# A helical minibinder against a DUF397 domain-containing protein

A tryptophan stands out in one loop of the target, a DUF397 domain-containing protein. Its indole ring offers both a broad nonpolar face and an NH group able to donate a hydrogen bond. The binder considered here is a helical protein of 75 residues. All structures and binding outcomes below are model predictions, not experimental findings.

Target sequence: MHHPIRNGIPSRNLGARGWTKPWSDDAGGACVEVKKLADGRVAVRQSTDPDGPALVFTPHEMTSFVTGVKAGDADFLL

Starting binder: SKKVKKIMEIMARIAEDPSMTREEAMKAFKEIMKLLNSDSDEDEEERRRLRSKMLMLMMAYMAGNREALLIVLES

Predicted structure:
Amino acid sequence: MHHPIRNGIPSRNLGARGWTKPWSDDAGGACVEVKKLADGRVAVRQSTDPDGPALVFTPHEMTSFVTGVKAGDADFLL
Amino acid sequence: SKKVKKIMEIMARIAEDPSMTREEAMKAFKEIMKLLNSDSDEDEEERRRLRSKMLMLMMAYMAGNREALLIVLES
Repeated sequence: MHHPIRNGIPSRNLGARGWTKPWSDDAGGACVEVKKLADGRVAVRQSTDPDGPALVFTPHEMTSFVTGVKAGDADFLL
Repeated sequence: SKKVKKIMEIMARIAEDPSMTREEAMKAFKEIMKLLNSDSDEDEEERRRLRSKMLMLMMAYMAGNREALLIVLES
């Protein structure tokens, strides 16, 4: 099933609603937003460029990311 | 600037060096963070963009999505 949503899609094409900031704004410098898409994929964009390209991750890729976070691989952000 | 150039060089290595281990990549992300958090920066907007870029690169790396690594590097 080919879907028009792909890596690099302009963020405005994913709509303005549903974007959250899972990390505190400016507390360590990261400023990204994430949105769960209807098909279970996750979009990620820069807060400072909300019309720029979004990354689009499959559920499997998000599992890999979450597993890494649980292993402490993102702790340098704290 | 020299700091920005160094940060971009490290990011490129993370995205493009197939021999880099996961532990080496995590150390590289830590170095980028240290550079971004070092003293005053004339361009706060550029620093915020680089921090977001680094986080998105890390997310792409941990997700195992090489296409996303290249998109982040180029953005």

The tryptophan is target W23. In the starting complex, binder helix 3 crosses target strand residues V32, V44 and F57 and reaches helical F65. Binder helix 2 lies against target D73, F76 and L77, and helix 4 against target N7, P53 and L55. Each step alters the binder and compares the result with the reference, the best design up to that point.

## The tryptophan and the polar rim

Step 1 puts L55A/N65Q into the binder, and predicted affinity falls sharply. Binder L55, in helix 3, rests against target V32, which alanine scarcely reaches. In the following loop, Q65 keeps the asparagine's hydrogen bonds to target N7 and E61 and adds one to the backbone of V56. However, binder A60 and A68 leave target F57, and binder S52 loses its bond to the backbone of target C31. The binder seems to sit differently, though neither substitution can be blamed alone.

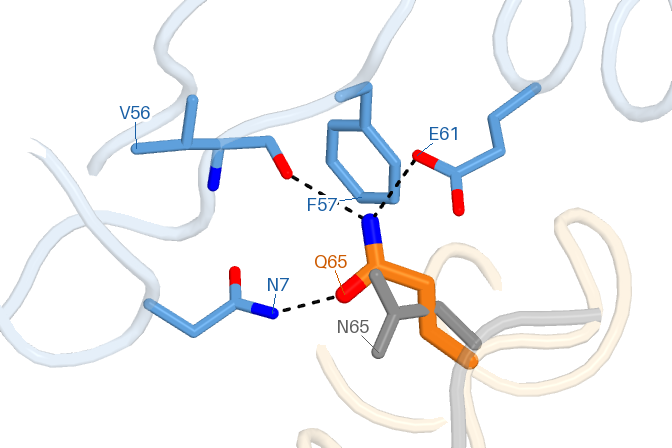
N65Q is shown with target N7, V56, F57 and E61, with the old side chain gray, the new one orange and target residues blue. Here and below, any dashes link polar atoms that lie close in one sampled model; only those that persist from model to model count as bonds in the text.

Step 2 makes L55E alone, and the modelled hold on the target is firmer than that of the reference. The glutamate gives up leucine's contact with target V32 to lie against W23 and hydrogen-bond to it. Binder M56 also leaves V32. A carboxylate is a natural partner for an indole NH, which may explain why the exchange pays. L55E is carried forward.

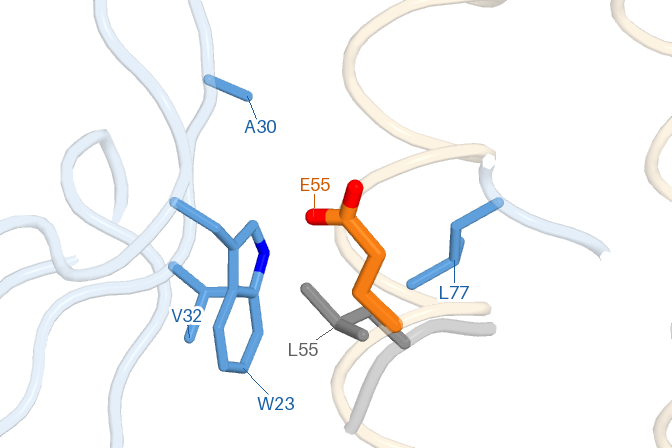
L55E is shown with target W23, A30, V32 and L77.

The R48S/I71D variant of step 3 is predicted to bind far less tightly than the reference. Binder R48, in helix 3, touches target G29, while I71, in helix 4, nestles against target N7, P53 and L55. The variant cannot be placed reliably, so its contacts are unknown. A charge against proline and leucine is a plausible cost, but the substitutions are not separated.

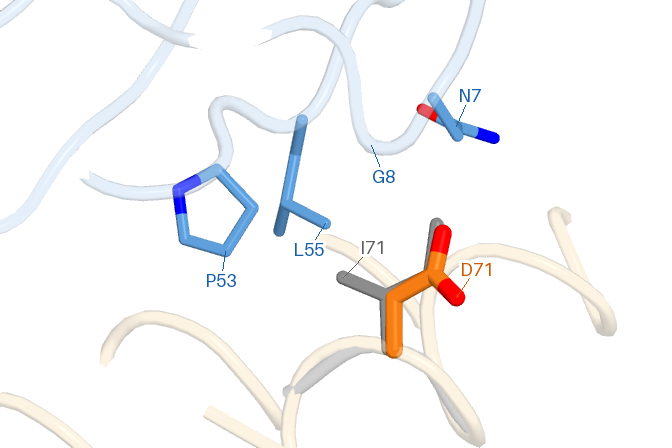
I71D is shown with target N7, G8, P53 and L55.

With N65L in step 4, computed affinity drops steeply. Binder N65 bonds to target N7 and E61 while lying against F57. Leucine is similar in size but cannot make those bonds, and no dependable complex emerges. The amide probably helps fix this end of the binder, although step 1 shows that keeping its bonds is no guarantee.

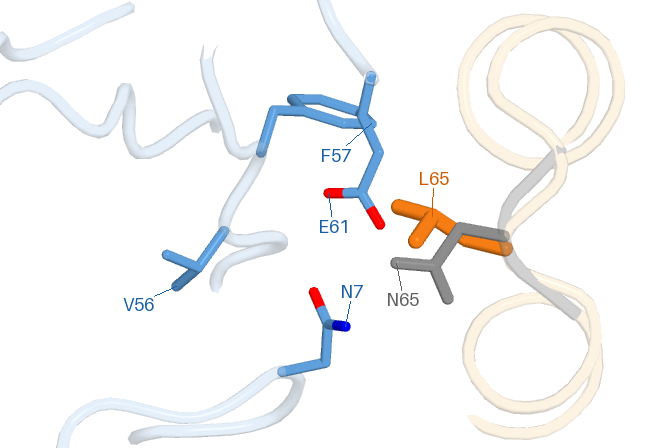
N65L is shown with target N7, V56, F57 and E61.

Step 5 introduces A63R, and the predicted grip is much looser. Binder A63, at the end of helix 3, sits against target F57 and E61. Arginine might seem a good partner for that glutamate, yet the model finds no convincing placement. The likely reason is that a space suited to a methyl group cannot take a long side chain. The L55E design remains the reference.

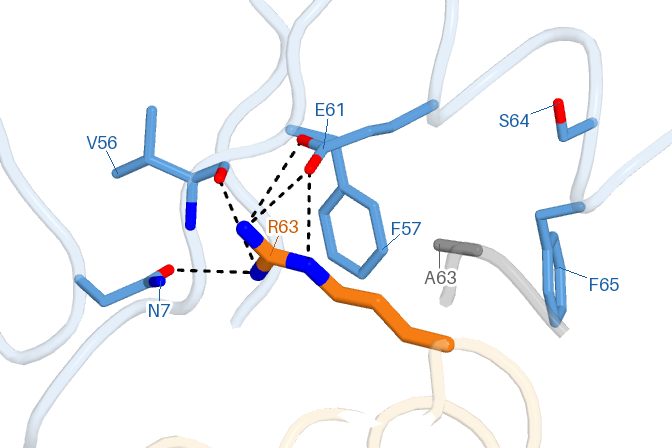
A63R is shown with target N7, V56, F57, E61, S64 and F65.

## Helix 3 and the hydrophobic floor

In step 6, the R49Y/M62L variant is predicted to bind more tightly than the reference. Near one end of helix 3, tyrosine settles against target A30 and Q46, which arginine only brushes. Near the other, leucine keeps methionine's contacts with target F65 and D73 but leaves G68 and V69. Binder S52 trades its bond to the target C31 backbone for one to Q46. The ring's broad face or leucine's lower flexibility could account for the gain, and both substitutions are kept.

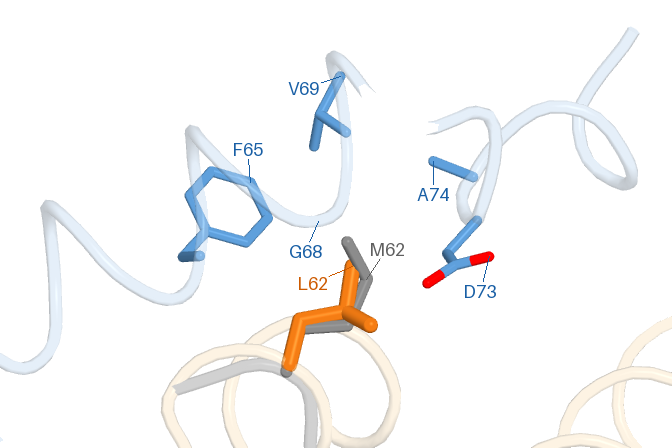
M62L is shown with target F65, G68, V69, D73 and A74.

When M59H enters in step 7, predicted affinity falls. Binder M59, in helix 3, spans target W23, V44 and F65, whereas histidine misses the tryptophan. Binder M58 gains target A74 and L77, but binder Y49 loses A30 and Q46. A flexible, nonpolar chain appears to fill this hollow better than a polar ring.

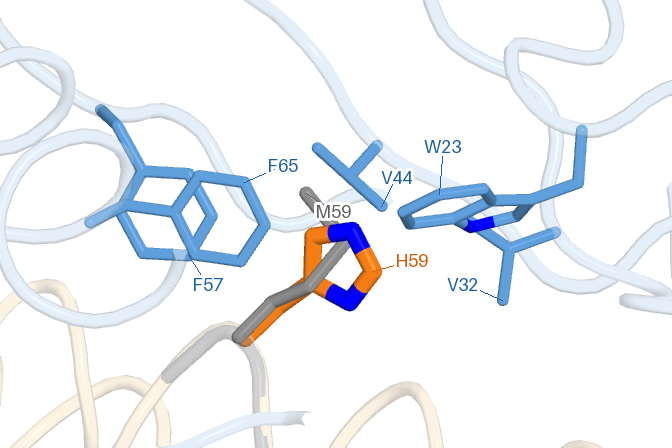
M59H is shown with target W23, V32, V44, F57 and F65.

Judged against the reference, M56Q/I71V in step 8 has a looser computed hold. Binder M56, in helix 3, covers target V44, R45, Q46 and L55, and glutamine retains only L55. Valine at binder 71 preserves the isoleucine's partners and adds target G8. The lost strand coverage points toward M56Q, though it is not tested alone.

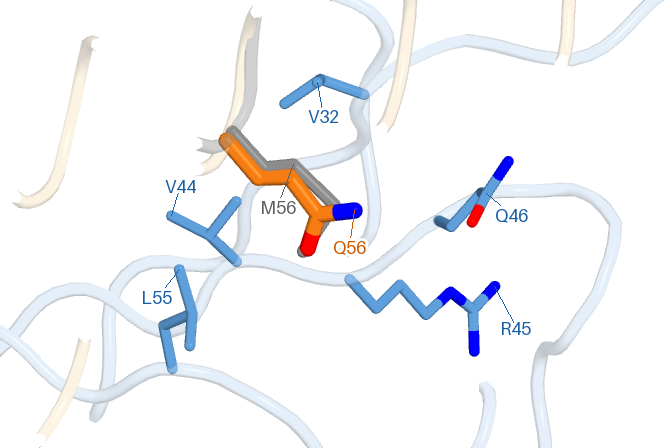
M56Q is shown with target V32, V44, R45, Q46 and L55.

The R51N/E67N variant of step 9 is expected to bind much more weakly. Binder R51, in helix 3, only grazes target L77, and asparagine finds no lasting partner. In helix 4, shortening E67 nearly removes its contact with target N7. Farther away, binder E55 and S52 lose their bonds to target W23 and Q46, and binder Y49 leaves A30. These distant losses suggest a shift of the whole binder, which the small local changes do not readily explain.

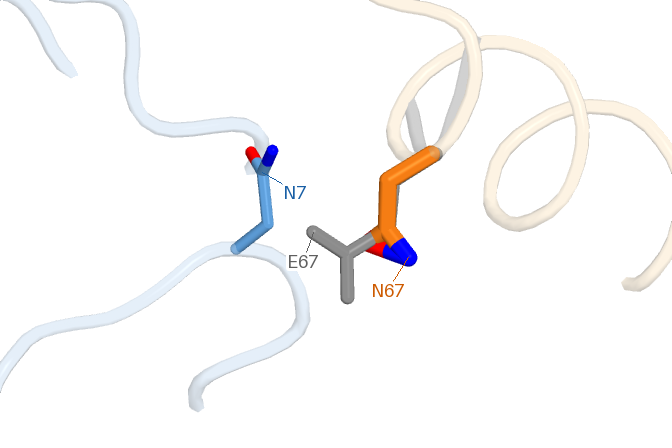
E67N is shown with target N7.

Step 10 brings in M56Y/A68V, and predicted affinity falls a long way. Binder M56 lies across the target strands, and A68, in helix 4, fits against target L55 and F57. Both replacements add bulk, and the variant has no trustworthy binding arrangement. Crowding at either position is a reasonable guess. The design from step 6 remains the reference.

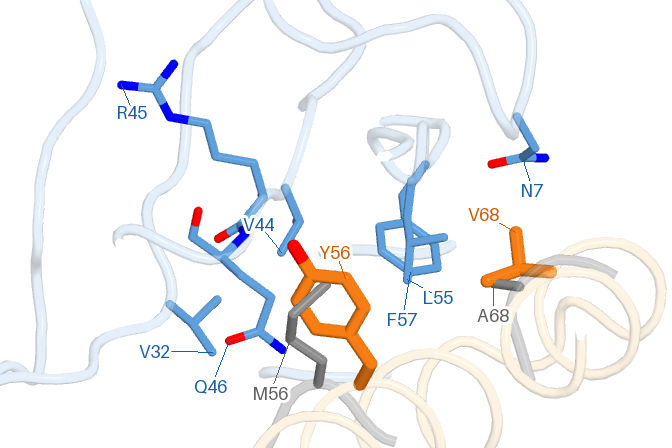
M56Y and A68V are shown with target N7, V32, V44, R45, Q46, L55 and F57.

## The margins of the interface

With N37Q/M54L in step 11, the modelled hold is neither firmer nor looser. Binder position 37, in helix 2, stays clear of the target with either amide. In helix 3, leucine keeps the contact of M54 with target F76 but loses L77, which binder R51 and E55 now engage. These changes may offset each other, and the pair is not kept.

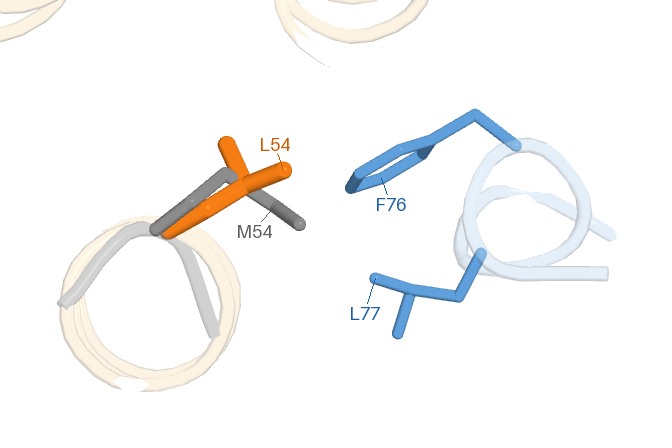
M54L is shown with target F76 and L77.

Step 12 gives the R48A/N65G variant, predicted to bind far less tightly. Binder R48 only skims target G29 and A30 in the reference, whereas N65 bonds to target N7 and E61. The variant's position on the target is too uncertain to read. Glycine removes the amide and loosens the loop, making it the likelier cause in light of step 4.

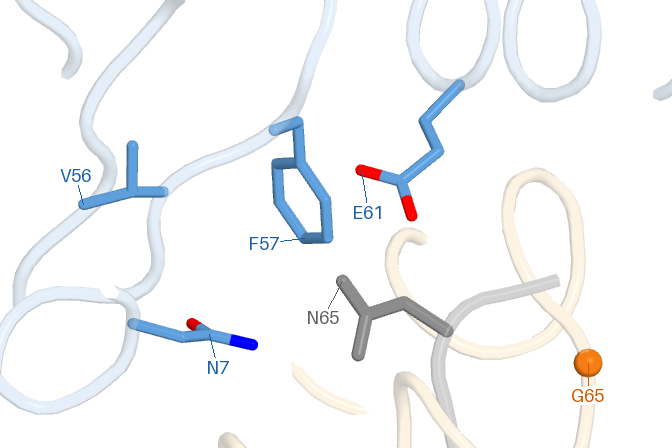
N65G is shown with target N7, V56, F57 and E61, the variant being laid onto the earlier design's pose.

On making Y49W in step 13, predicted affinity holds about level. Tryptophan keeps the tyrosine's contact with target Q46 but not with A30. The larger ring apparently finds no extra useful surface here, and tyrosine stays.

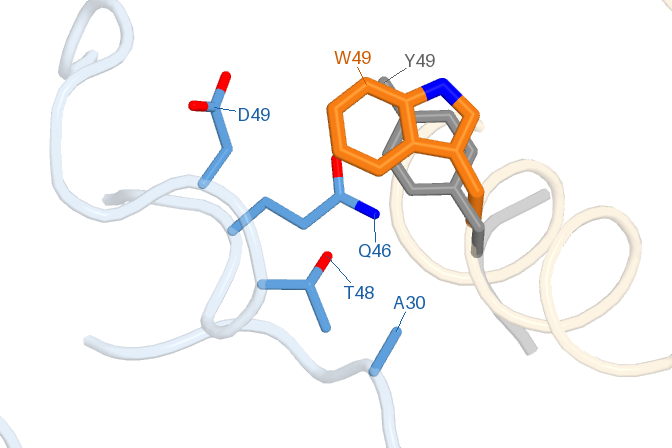
Y49W is shown with target A30, Q46, T48 and D49.

Against the reference, L62M/L70K in step 14 has a looser predicted grip. Methionine regains target G68 and V69 alongside F65 and D73, so touching more residues does not ensure a better design. Binder position 70, in helix 4, has no stable target partner before or after. Either leucine suits position 62 better or K70 disturbs the binder's own fold; the contacts cannot decide.

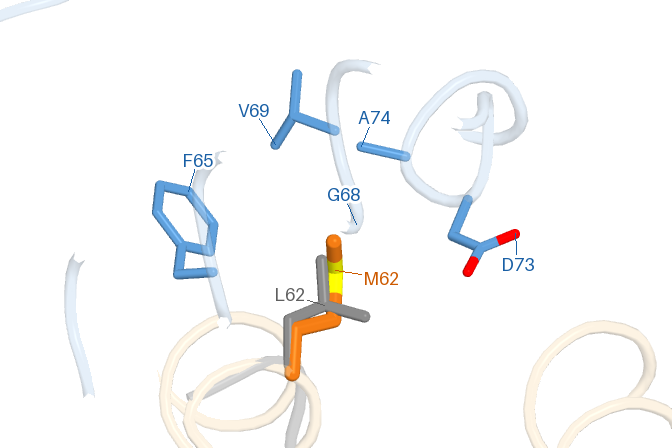
L62M is shown with target F65, G68, V69, D73 and A74.

## The glycine-rich loop and the outer phenylalanine

The R51K/S52T variant of step 15 is computed to bind more tightly than the reference. Lysine gives up the arginine's faint contact with target L77. Binder S52, in helix 3, touches target C31 and bonds to Q46. Threonine instead bonds to the backbone of target A30 and C31 and fits against both, as well as V32 and Q46. Binder Y49 also gains a backbone hydrogen bond to target Q46. Threonine's added methyl plausibly fills space while orienting the hydroxyl, though its effect is not isolated. Both substitutions are carried forward.

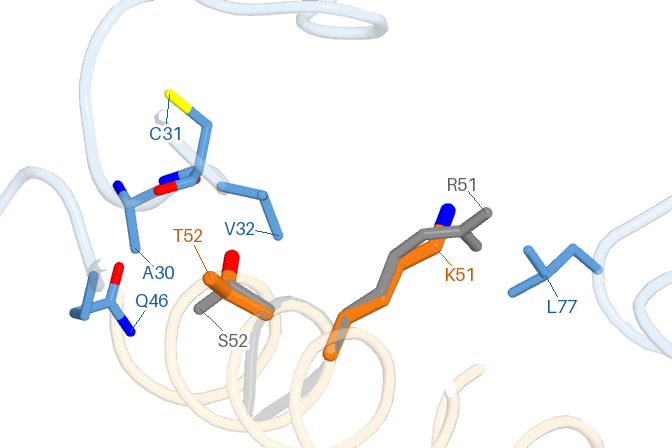
S52T and R51K are shown with target A30, C31, V32, Q46 and L77.

When step 16 introduces M20I/Y49R, predicted affinity barely moves. Binder position 20 lies in a loop and does not engage the target with either residue. Arginine at binder 49 only brushes target A30, Q46 and T48, and the backbone bond to Q46 is lost. The tyrosine thus seems dispensable in this setting, a caution against crediting it for step 6. The reference is unchanged.

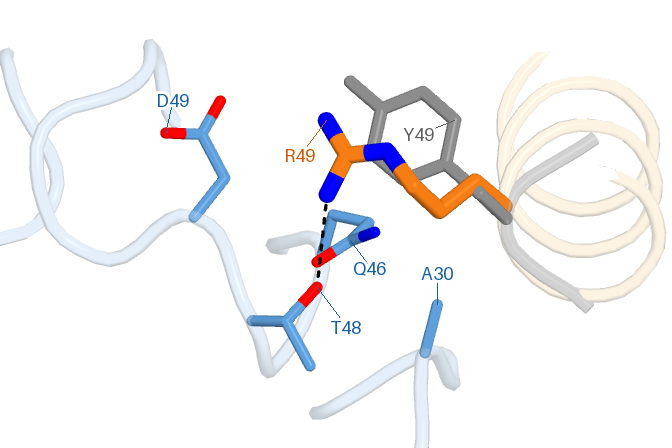
Y49R is shown with target A30, Q46, T48 and D49.

In step 17, F29L leaves the modelled hold neither firmer nor looser. Phenylalanine and leucine at this helix 2 position both rest against target F76. Nonpolar bulk seems sufficient without an aromatic ring, and F29 stays.

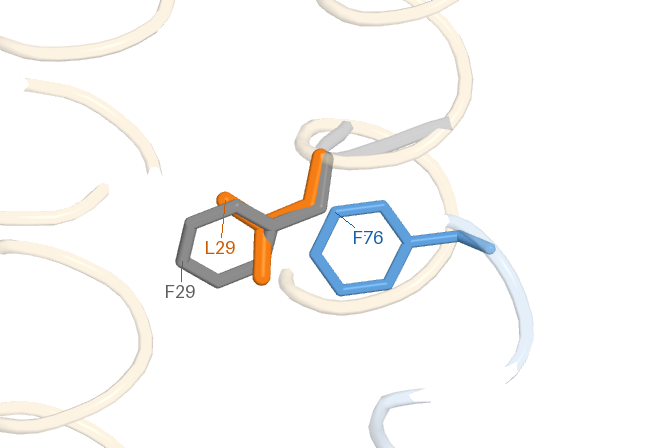
F29L is shown with target F76.

The R48D/K53M variant of step 18 is predicted to bind about as tightly as the reference and is not kept. Binder R48 now bonds to the backbone of target G28, while aspartate merely skims G28, G29 and A30. Binder position 53, also in helix 3, grazes target Q46 with either residue. Tolerance of a charge reversal suggests that R48 matters little, and that its partner substitutions drive the losses in steps 3 and 12.

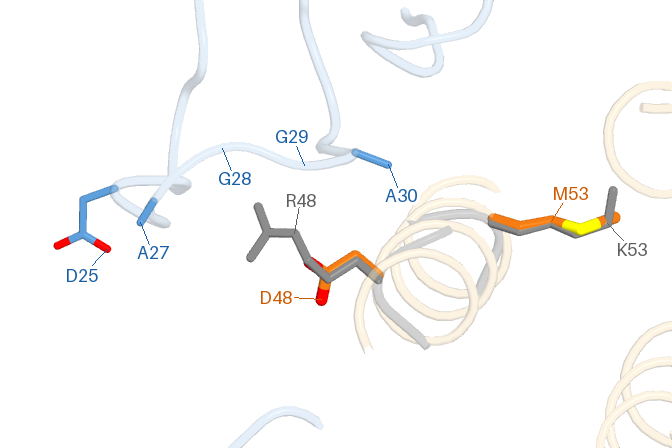
R48D is shown with target D25, A27, G28, G29 and A30.

## What the target asks of a binder

The best design is that of step 15, carrying R49Y/R51K/S52T/L55E/M62L. It is predicted to bind far better than the start, and its interface is modelled with confidence.

Final binder: SKKVKKIMEIMARIAEDPSMTREEAMKAFKEIMKLLNSDSDEDEEERRYLKTKMEMLMMAYLAGNREALLIVLES

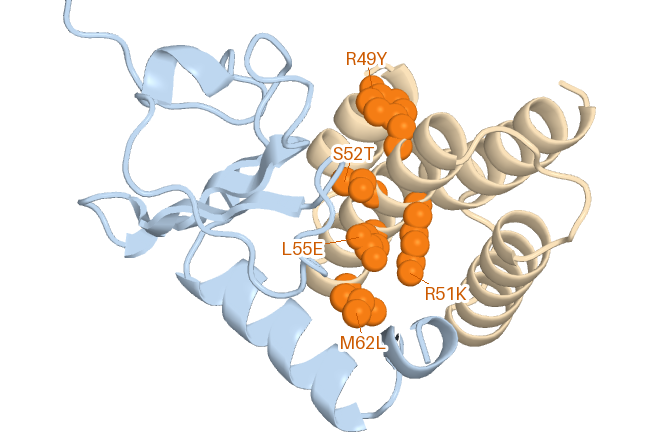
The whole final complex is shown with the target pale blue, the binder pale orange and the side chains that differ from the start as orange spheres.

The predictions favor a nonpolar center on helix 3, with flexible methionines at binder 56 and 59 covering target V44, L55, W23 and F65. Leucine at binder 62 also meets target F65, though its advantage is not isolated. On the flanks, binder 29 and 54 accept leucine against target F76, and binder 71 supplies a branched nonpolar chain for target P53 and L55.

Around this center, the predictions favor well-placed polar groups: glutamate at binder 55 for target W23, asparagine at binder 65 for target N7 and E61, and probably threonine at binder 52 for the backbone of target A30 and C31. Binder 48, 49 and 53 appear more forgiving.

The models argue against a long side chain at binder 63, histidine at 59 and loss of the amide at 65. Paired substitutions add more tentative warnings against a polar or bulky aromatic residue at binder 56, extra bulk at 68, a shorter side chain at 67 and a negative charge at 71.